Biochemist: The target is a CheW-like domain protein from Spirochaetota.

Target sequence: MSDEPVKYLLFTCGDTDYAIPSLLVREIVSGLPVYPVPFVPTWVRGLLNRHGEPFVVLDPEVLFGRDPLKGSTALLLSVPGDQVSLRITDVCEFLTVPESDLHRISAPDESAVFFLGAVTSSRGDVFVLNIHSILERLAVDVGSS

Starting minibinder: MIKYTEPPNLEAMSDDELDESGERYATAVQILSGISKPPEARQAWRDNLAQFEREAERVRRAR

In silico complex, binder last:
């Protein structure tokens, strides 16, 4: 039972680097129109349509208390039962490292719950998104109107 | 502090735009309701959709 390799997709949102386990990314799309939806939390940017399949578009920077991302690139997520995507700025590279390379972030602020930890890359330490926590927060936010 | 997107100006929309906006909102409600597992959250989403539909119908009738 050796240390299992994990493949991450590295990407940017604004000037910040992030990572996501690549198995959670179904497709990377760009240039698709995003149609605004009323009465949703502002970090829900709207809907995009990929070959007849709709996805809600989430803006993680707004969730983290920052300005809305402006580009058109999105990661369509591979999360069973959920049609969600993340708006990003740009895709960087894939990184495969042992699972044990994921190290925990210390004392939480409000946004730290949205990360599994960090991995070390050639770009420095990169926070790994916790998609489960992000989706749990979405459920809370959409239920709190 | 959670902020929510503004309601659209329904009175500025054509009938086609009202139809498209309603279909998009209904689609969003369907997706987001699946993420919000508790039945109470689903009911709130259905209520919000019903409110949107009532306002769109009011606007159509005023034309």
């Amino acid at each position: 039972m050796s240390d299992e390799p994990v493949k991450y997709l590295l990407f940017t949102c604004g000037d910040t680097d992030y990572a996501i386990p690549s198995l959670l990314v179904r497709e990377i799309v760009s240039g698709l129109p995003v149609y605004p939806v009323p009465f949703v939390p502002t970090w829900v940017r709207g809907l995009l349509n990929r070959h007849g399949e709709p996805f809600v578009v989430l803006d993680p920077e707004v969730l983290f208390g920052r300005d809305p991302l402006k580009g058109s690139t999105a990661l369509l997520l591979s999360v069973p039962g959920d049609q969600v995507s993340l708006r990003i700025t740009d895709v960087c590279e894939f990184l495969t490292v042992p699972e044990s390379d994921l190290h925990r972030i210390s004392a939480p602020d409000e946004s730290a719950v949205f990360f599994l930890g960090a991995v070390t890359s050639s770009r420095g330490d990169v926070f790994v998104l916790n998609i489960h926590s992000i989706l749990e927060r979405l459920a809370v936010d959409v239920g709190s109107s | 502090m959670i902020k929510y997107t503004e309601p659209p100006n329904l009175e500025a929309m054509s009938d086609d735009e009202l139809d498209e906006s309603g279909e998009r909102y209904a689609t969003a409600v369907q997706i987001l309701s699946g993420i919000s597992k508790p039945p109470e959250a689903r009911q709130a989403w259905r209520d919000n959709l019903a409110q949107f539909e009532r306002e769109a119908e009011r606007v159509r009738r005023a034309r």

Structural biologist: The structures are computed, so every effect on binding is a prediction rather than a measurement.

Biochemist: The first trial is S21F, at a serine in the binder's first helix with no steady target contact. Which way does binding move?

Structural biologist: Predicted binding improves. Phe21 packs on the target's Pro38, probably giving that loop proline a nonpolar face that serine is too small to supply. This becomes the parent sequence.

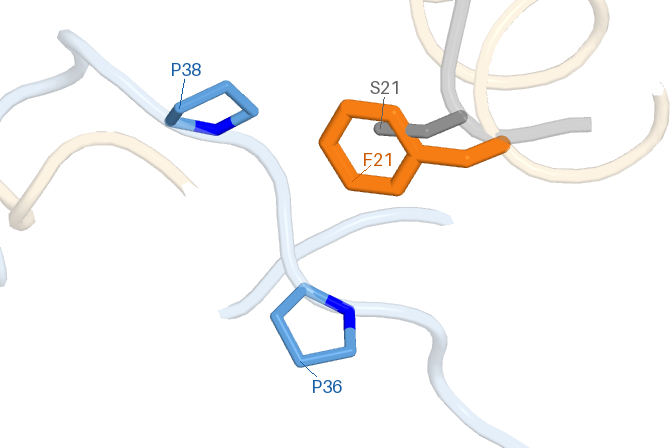
S21F near target Pro36 and Pro38, with the old side chain gray, the new one orange and target residues blue. Throughout, dashed lines are the polar contacts of just the one model drawn; the discussion ignores those that don't recur across predictions.

Biochemist: Next come I31P and L32Y. Ile31 rests on target Pro54, Val56 and Gln83, and Leu32 on Val56. Does the variant or the parent bind more tightly?

Structural biologist: The parent, by a wide predicted margin. The variant has no reliable modeled placement. Proline may disrupt the helix and tyrosine may crowd the site, but their effects can't be separated.

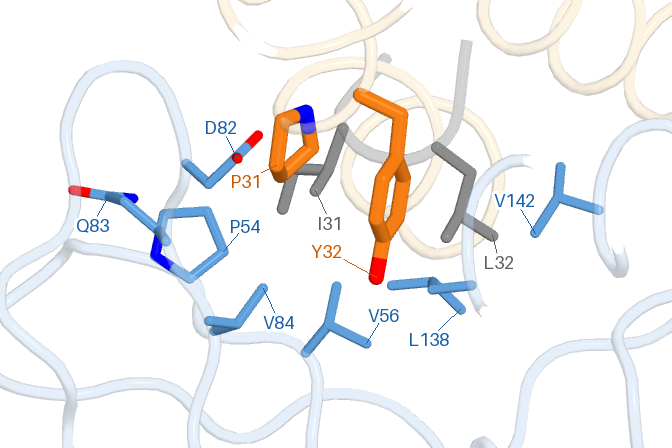
I31P and L32Y with target Pro54, Val56, Gln83 and Leu138.

Biochemist: Y4V is paired with L32I. Tyr4, in the binder's opening loop, packs on target Val40, Pro41 and Ser145 and hydrogen-bonds to Asp141's backbone; Leu32 meets Val56. Stronger or weaker?

Structural biologist: Predicted to be much weaker. Val4 touches target Phe39 and Val40 but loses the hydrogen bond, while Ile32 contacts Leu138 instead of Val56. Either the shorter reach at 4 or the altered branching at 32 could be responsible.

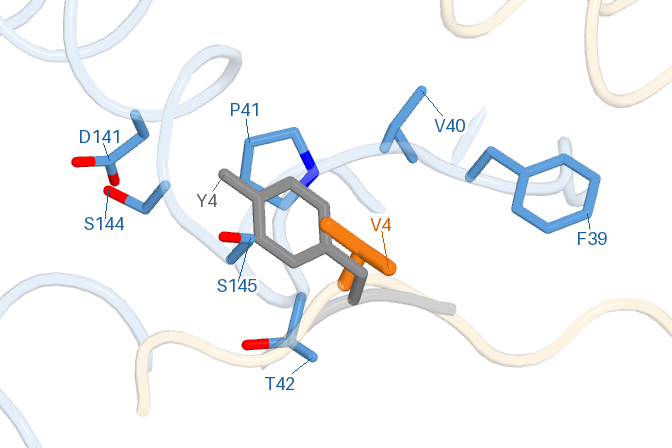
Y4V with target Phe39, Val40, Pro41 and Asp141.

Biochemist: In T5I, the threonine being replaced hydrogen-bonds to the backbone of target Val37, Phe39 and Val40, and packs on Val40 and Thr42. What happens to binding?

Structural biologist: It deteriorates in the prediction. Ile5 retains a main-chain bond to Val40 and contact with Thr42, but has no hydroxyl. That group likely fastens the binder to the target loop's exposed backbone.

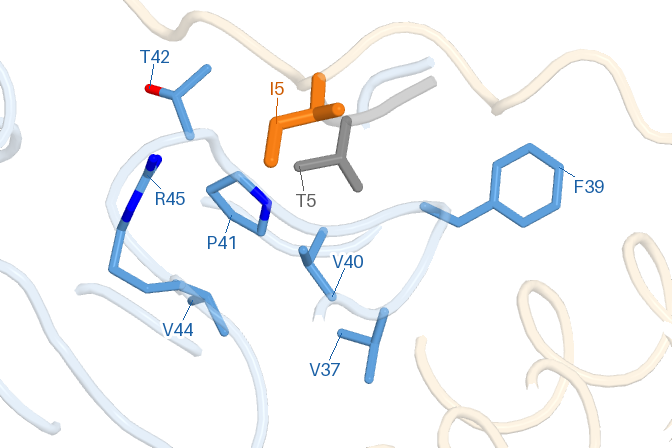
T5I with target Val37, Phe39, Val40 and Thr42.

Biochemist: I35E changes an isoleucine lying against Leu138 and Ala139 on a target helix. Which sequence holds tighter?

Structural biologist: The parent is expected to. Glu35 finds no lasting contact, and the binder's Thr5 loses some hydrogen bonds. A charged carboxylate probably suits this nonpolar patch poorly.

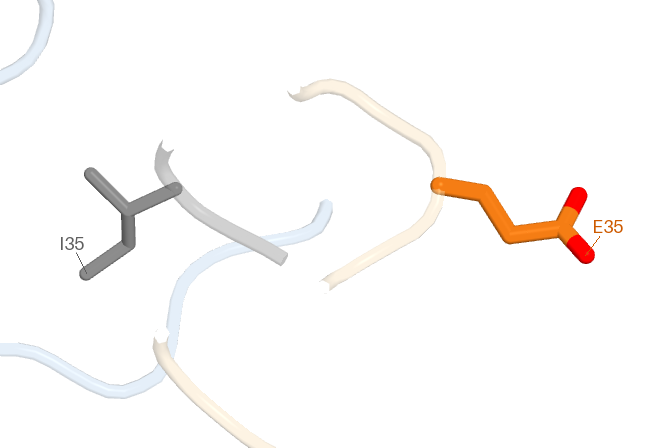
I35E, with the parent binder superimposed on the variant's pose.

Biochemist: Now E6I with K37P, both in binder loops. Glu6 grazes target Pro38, and Lys37 packs on Ala139. Do they strengthen or weaken binding?

Structural biologist: They are predicted to weaken it sharply, and no trustworthy arrangement of the complex emerges. Proline might constrain the turn after the first helix, though branched isoleucine could also disturb the opening loop.

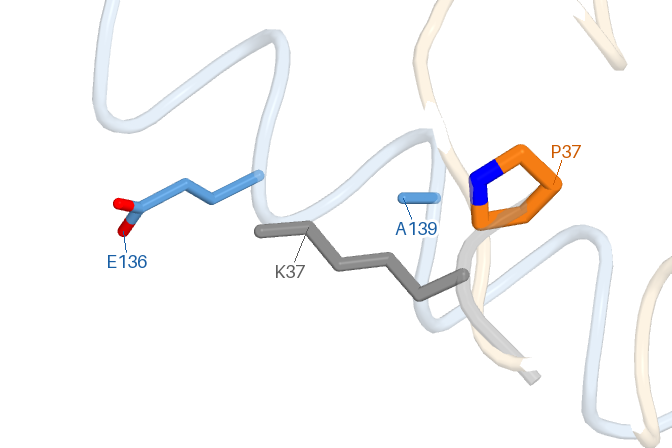
K37P with target Glu136 and Ala139.

Biochemist: F21S and W45F come together. Phe21 covers target Pro38; Trp45, in the binder's second helix, packs on Val40 and Val142 and hydrogen-bonds to Val142's backbone. Which direction?

Structural biologist: Modeled binding declines. Ser21 loses Pro38, and Phe45 keeps only the packing on Val142. The first trial makes the reversion to serine a suspect, but this pair alone can't settle it.

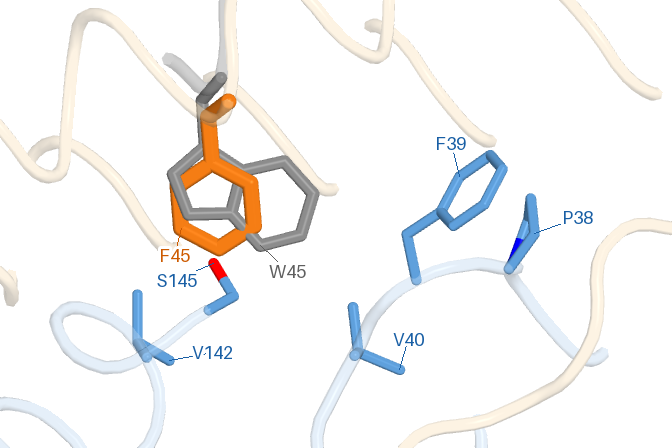
W45F with target Phe39, Val40 and Val142.

Biochemist: How does E6L compare with the parent, whose Glu6 only brushes target Pro38?

Structural biologist: They look equivalent in predicted binding. Leu6 has no consistent target contact, so its nonpolar surface apparently goes unused. The parent stays.

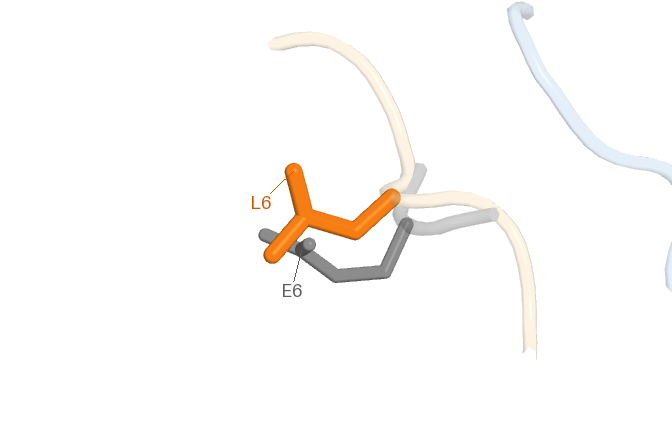
E6L, with no target residue close enough to be drawn.

Biochemist: Take Y4G with L32D. Tyr4 contacts target Val40, Pro41, Asp141 and Ser145, and Leu32 contacts Val56. Is binding stronger or weaker?

Structural biologist: Far weaker by prediction, with no dependable binding position. Glycine removes the ring, and aspartate puts charge beside a nonpolar surface. Either could be costly.

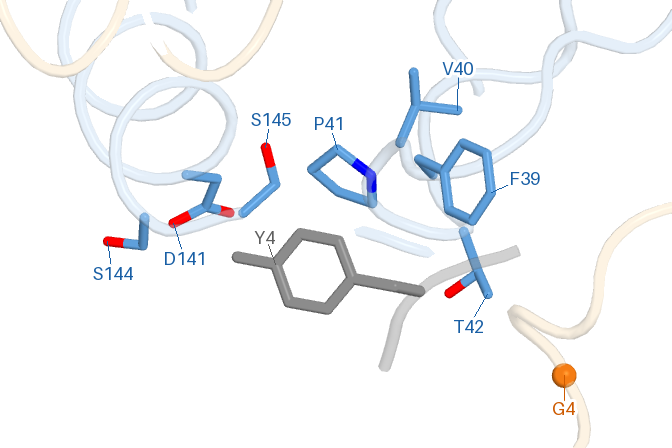
Y4G with target Val40, Pro41 and Asp141, the variant overlaid on the parent's pose.

Biochemist: Y4H alone changes that same tyrosine, with its packing and its bond to target Asp141. Does binding shift?

Structural biologist: There is no clear predicted shift. His4 still packs on Val40 and Pro41 and bonds to Asp141's backbone, while touching Ser144 instead of Ser145. Another ring with a hydrogen-bond donor seems sufficient. The parent keeps tyrosine.

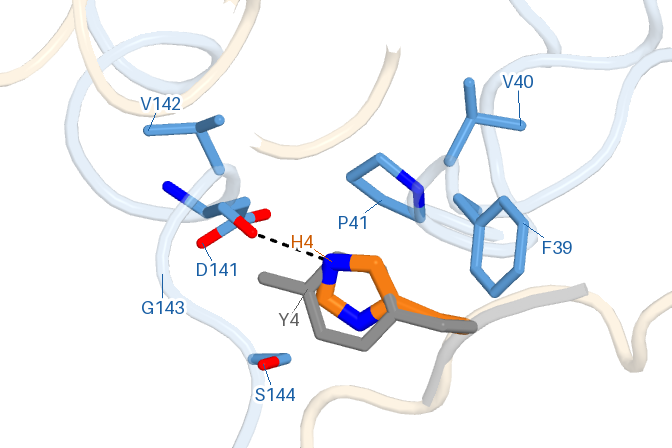
Y4H with target Val40, Pro41, Asp141 and Ser144.

Biochemist: What about W45F by itself, given Trp45's contacts with target Val40 and Val142? Which binds more tightly?

Structural biologist: Neither; the predictions are comparable, so the parent stands. Phe45 packs on Val142 without the hydrogen bond, which therefore looks dispensable. That points to F21S as the cause of the earlier pair's decline.

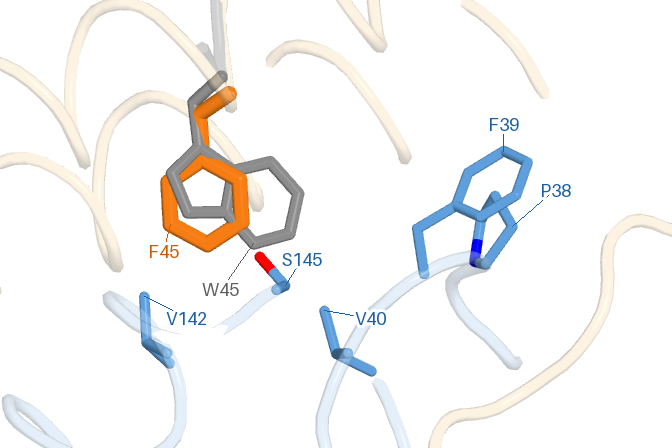
W45F beside target Val40 and Val142.

Biochemist: R24H replaces a first-helix arginine that packs on target Tyr35. Does it strengthen or weaken the interaction?

Structural biologist: It is predicted to strengthen it. His24 keeps Tyr35 and adds the target's Leu47. A compact ring may fit between them better than a long, flexible, charged chain. R24H joins the parent sequence.

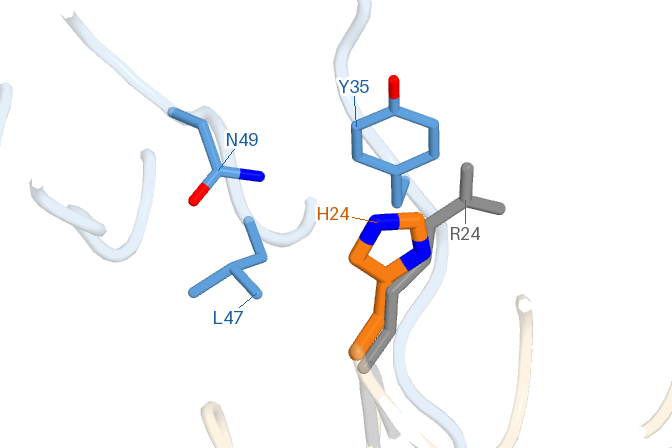
R24H with target Tyr35, Leu47 and Asn49.

Biochemist: Then I2V with W45L. Ile2 touches target Pro41 and Asp141; Trp45 now packs on Val40 and bonds to Val142's backbone. Where does binding go?

Structural biologist: Predicted binding improves greatly. Val2 keeps the same partners, and Leu45 packs on Val142. The binder's Leu32 also gains target Leu138 and Val142, and Ile31 gains Phe55. Less bulk may let the helices settle closer, though neither mutation can be credited alone. Both enter the parent sequence.

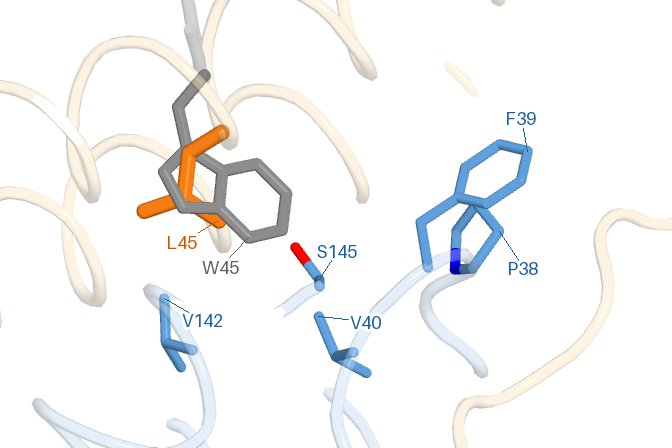
W45L with target Phe39, Val40 and Val142.

Biochemist: S14T alters a binder loop serine with no regular target contact. Is the variant or the parent tighter?

Structural biologist: Their computed binding is much alike. Thr14 also stays off the target, so its extra methyl probably matters little. Serine remains.

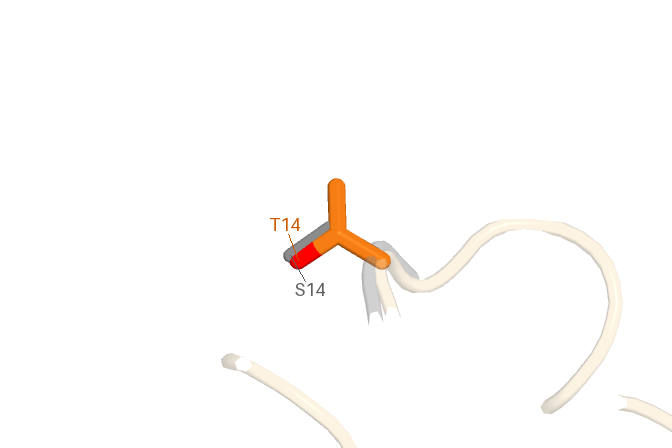
S14T, with no target residue within drawing range.

Biochemist: Consider Y25D with A41M. Tyr25 packs on target Val37 and Pro38, while Ala41 skims Gly143. Stronger or weaker?

Structural biologist: Much weaker, the prediction says. Asp25 retains only Pro38, and Met41 packs on Gly143. Swapping a ring for a charge beside the nonpolar loop is a plausible cause, but methionine's bulk could contribute.

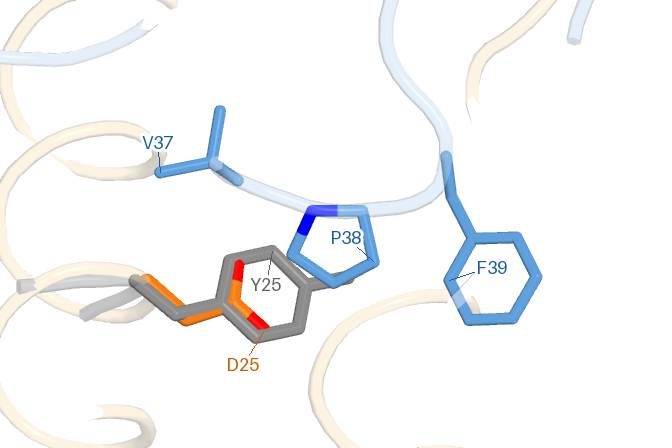
Y25D with target Val37, Pro38 and Phe39.

Biochemist: K3M is combined with E6L. Lys3 makes a main-chain hydrogen bond with target Thr42, and Glu6 hardly reaches Pro38. Any change in binding?

Structural biologist: Essentially none is predicted. Met3 keeps that bond and adds packing and hydrogen bonding with Thr42, while Leu6 remains marginal. The contacts don't explain why these additions bring no gain. Neither mutation is kept.

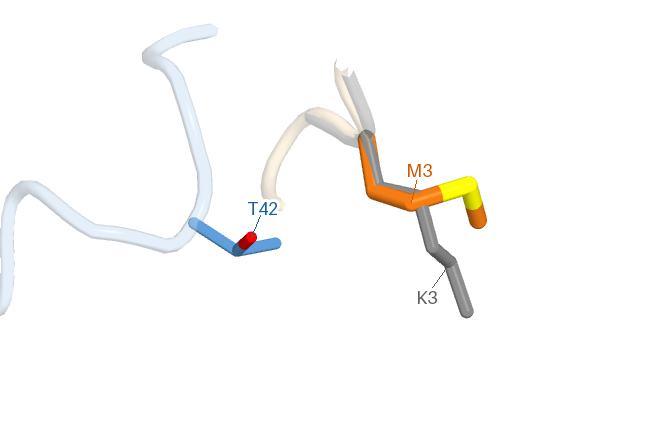
K3M with target Thr42.

Biochemist: Which design comes out best overall?

Structural biologist: The one carrying I2V, S21F, R24H and W45L. It is predicted to bind far better than the start, with a confidently modeled interface.

Final sequence: MVKYTEPPNLEAMSDDELDEFGEHYATAVQILSGISKPPEARQALRDNLAQFEREAERVRRAR

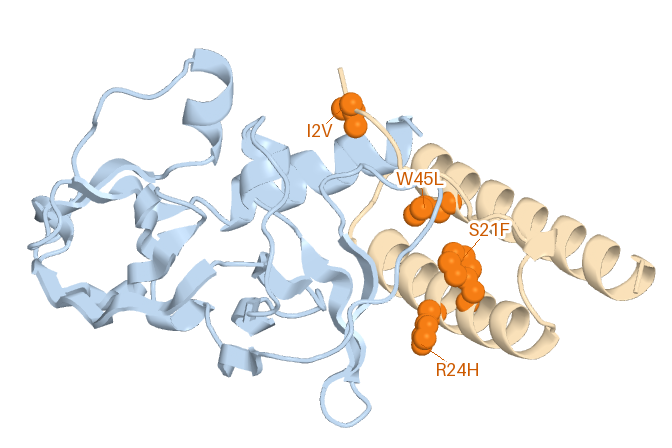
The final complex, with the target pale blue, the binder pale orange and side chains differing from the start as orange spheres.

Biochemist: So what does this target want from a binder?

Structural biologist: The predictions favor hydrogen bonds to its exposed backbone, surrounded by close nonpolar packing. In the binder's opening loop, that means Thr5's hydroxyl against the target's Val37 to Val40 stretch, and tyrosine or histidine at 4 reaching Asp141.

Along the first helix, they favor Phe21 on target Pro38 and His24 against Tyr35 and Leu47, with Tyr25 retained beside Val37. Binder Ile31, Leu32 and Ile35 supply aliphatic cover for the surface around target Val56 and Leu138. Leu45 against target Val142 is favored together with Val2. Binder positions 3, 6 and 14 tolerate some change without predicted benefit.

Avoid losing the hydroxyl at 5 or the ring at 21, and avoid glutamate at 35. On the weaker evidence of paired mutations, also avoid aspartate at 25 or 32, proline at 31 or 37, valine or glycine at 4, and tyrosine or isoleucine at 32.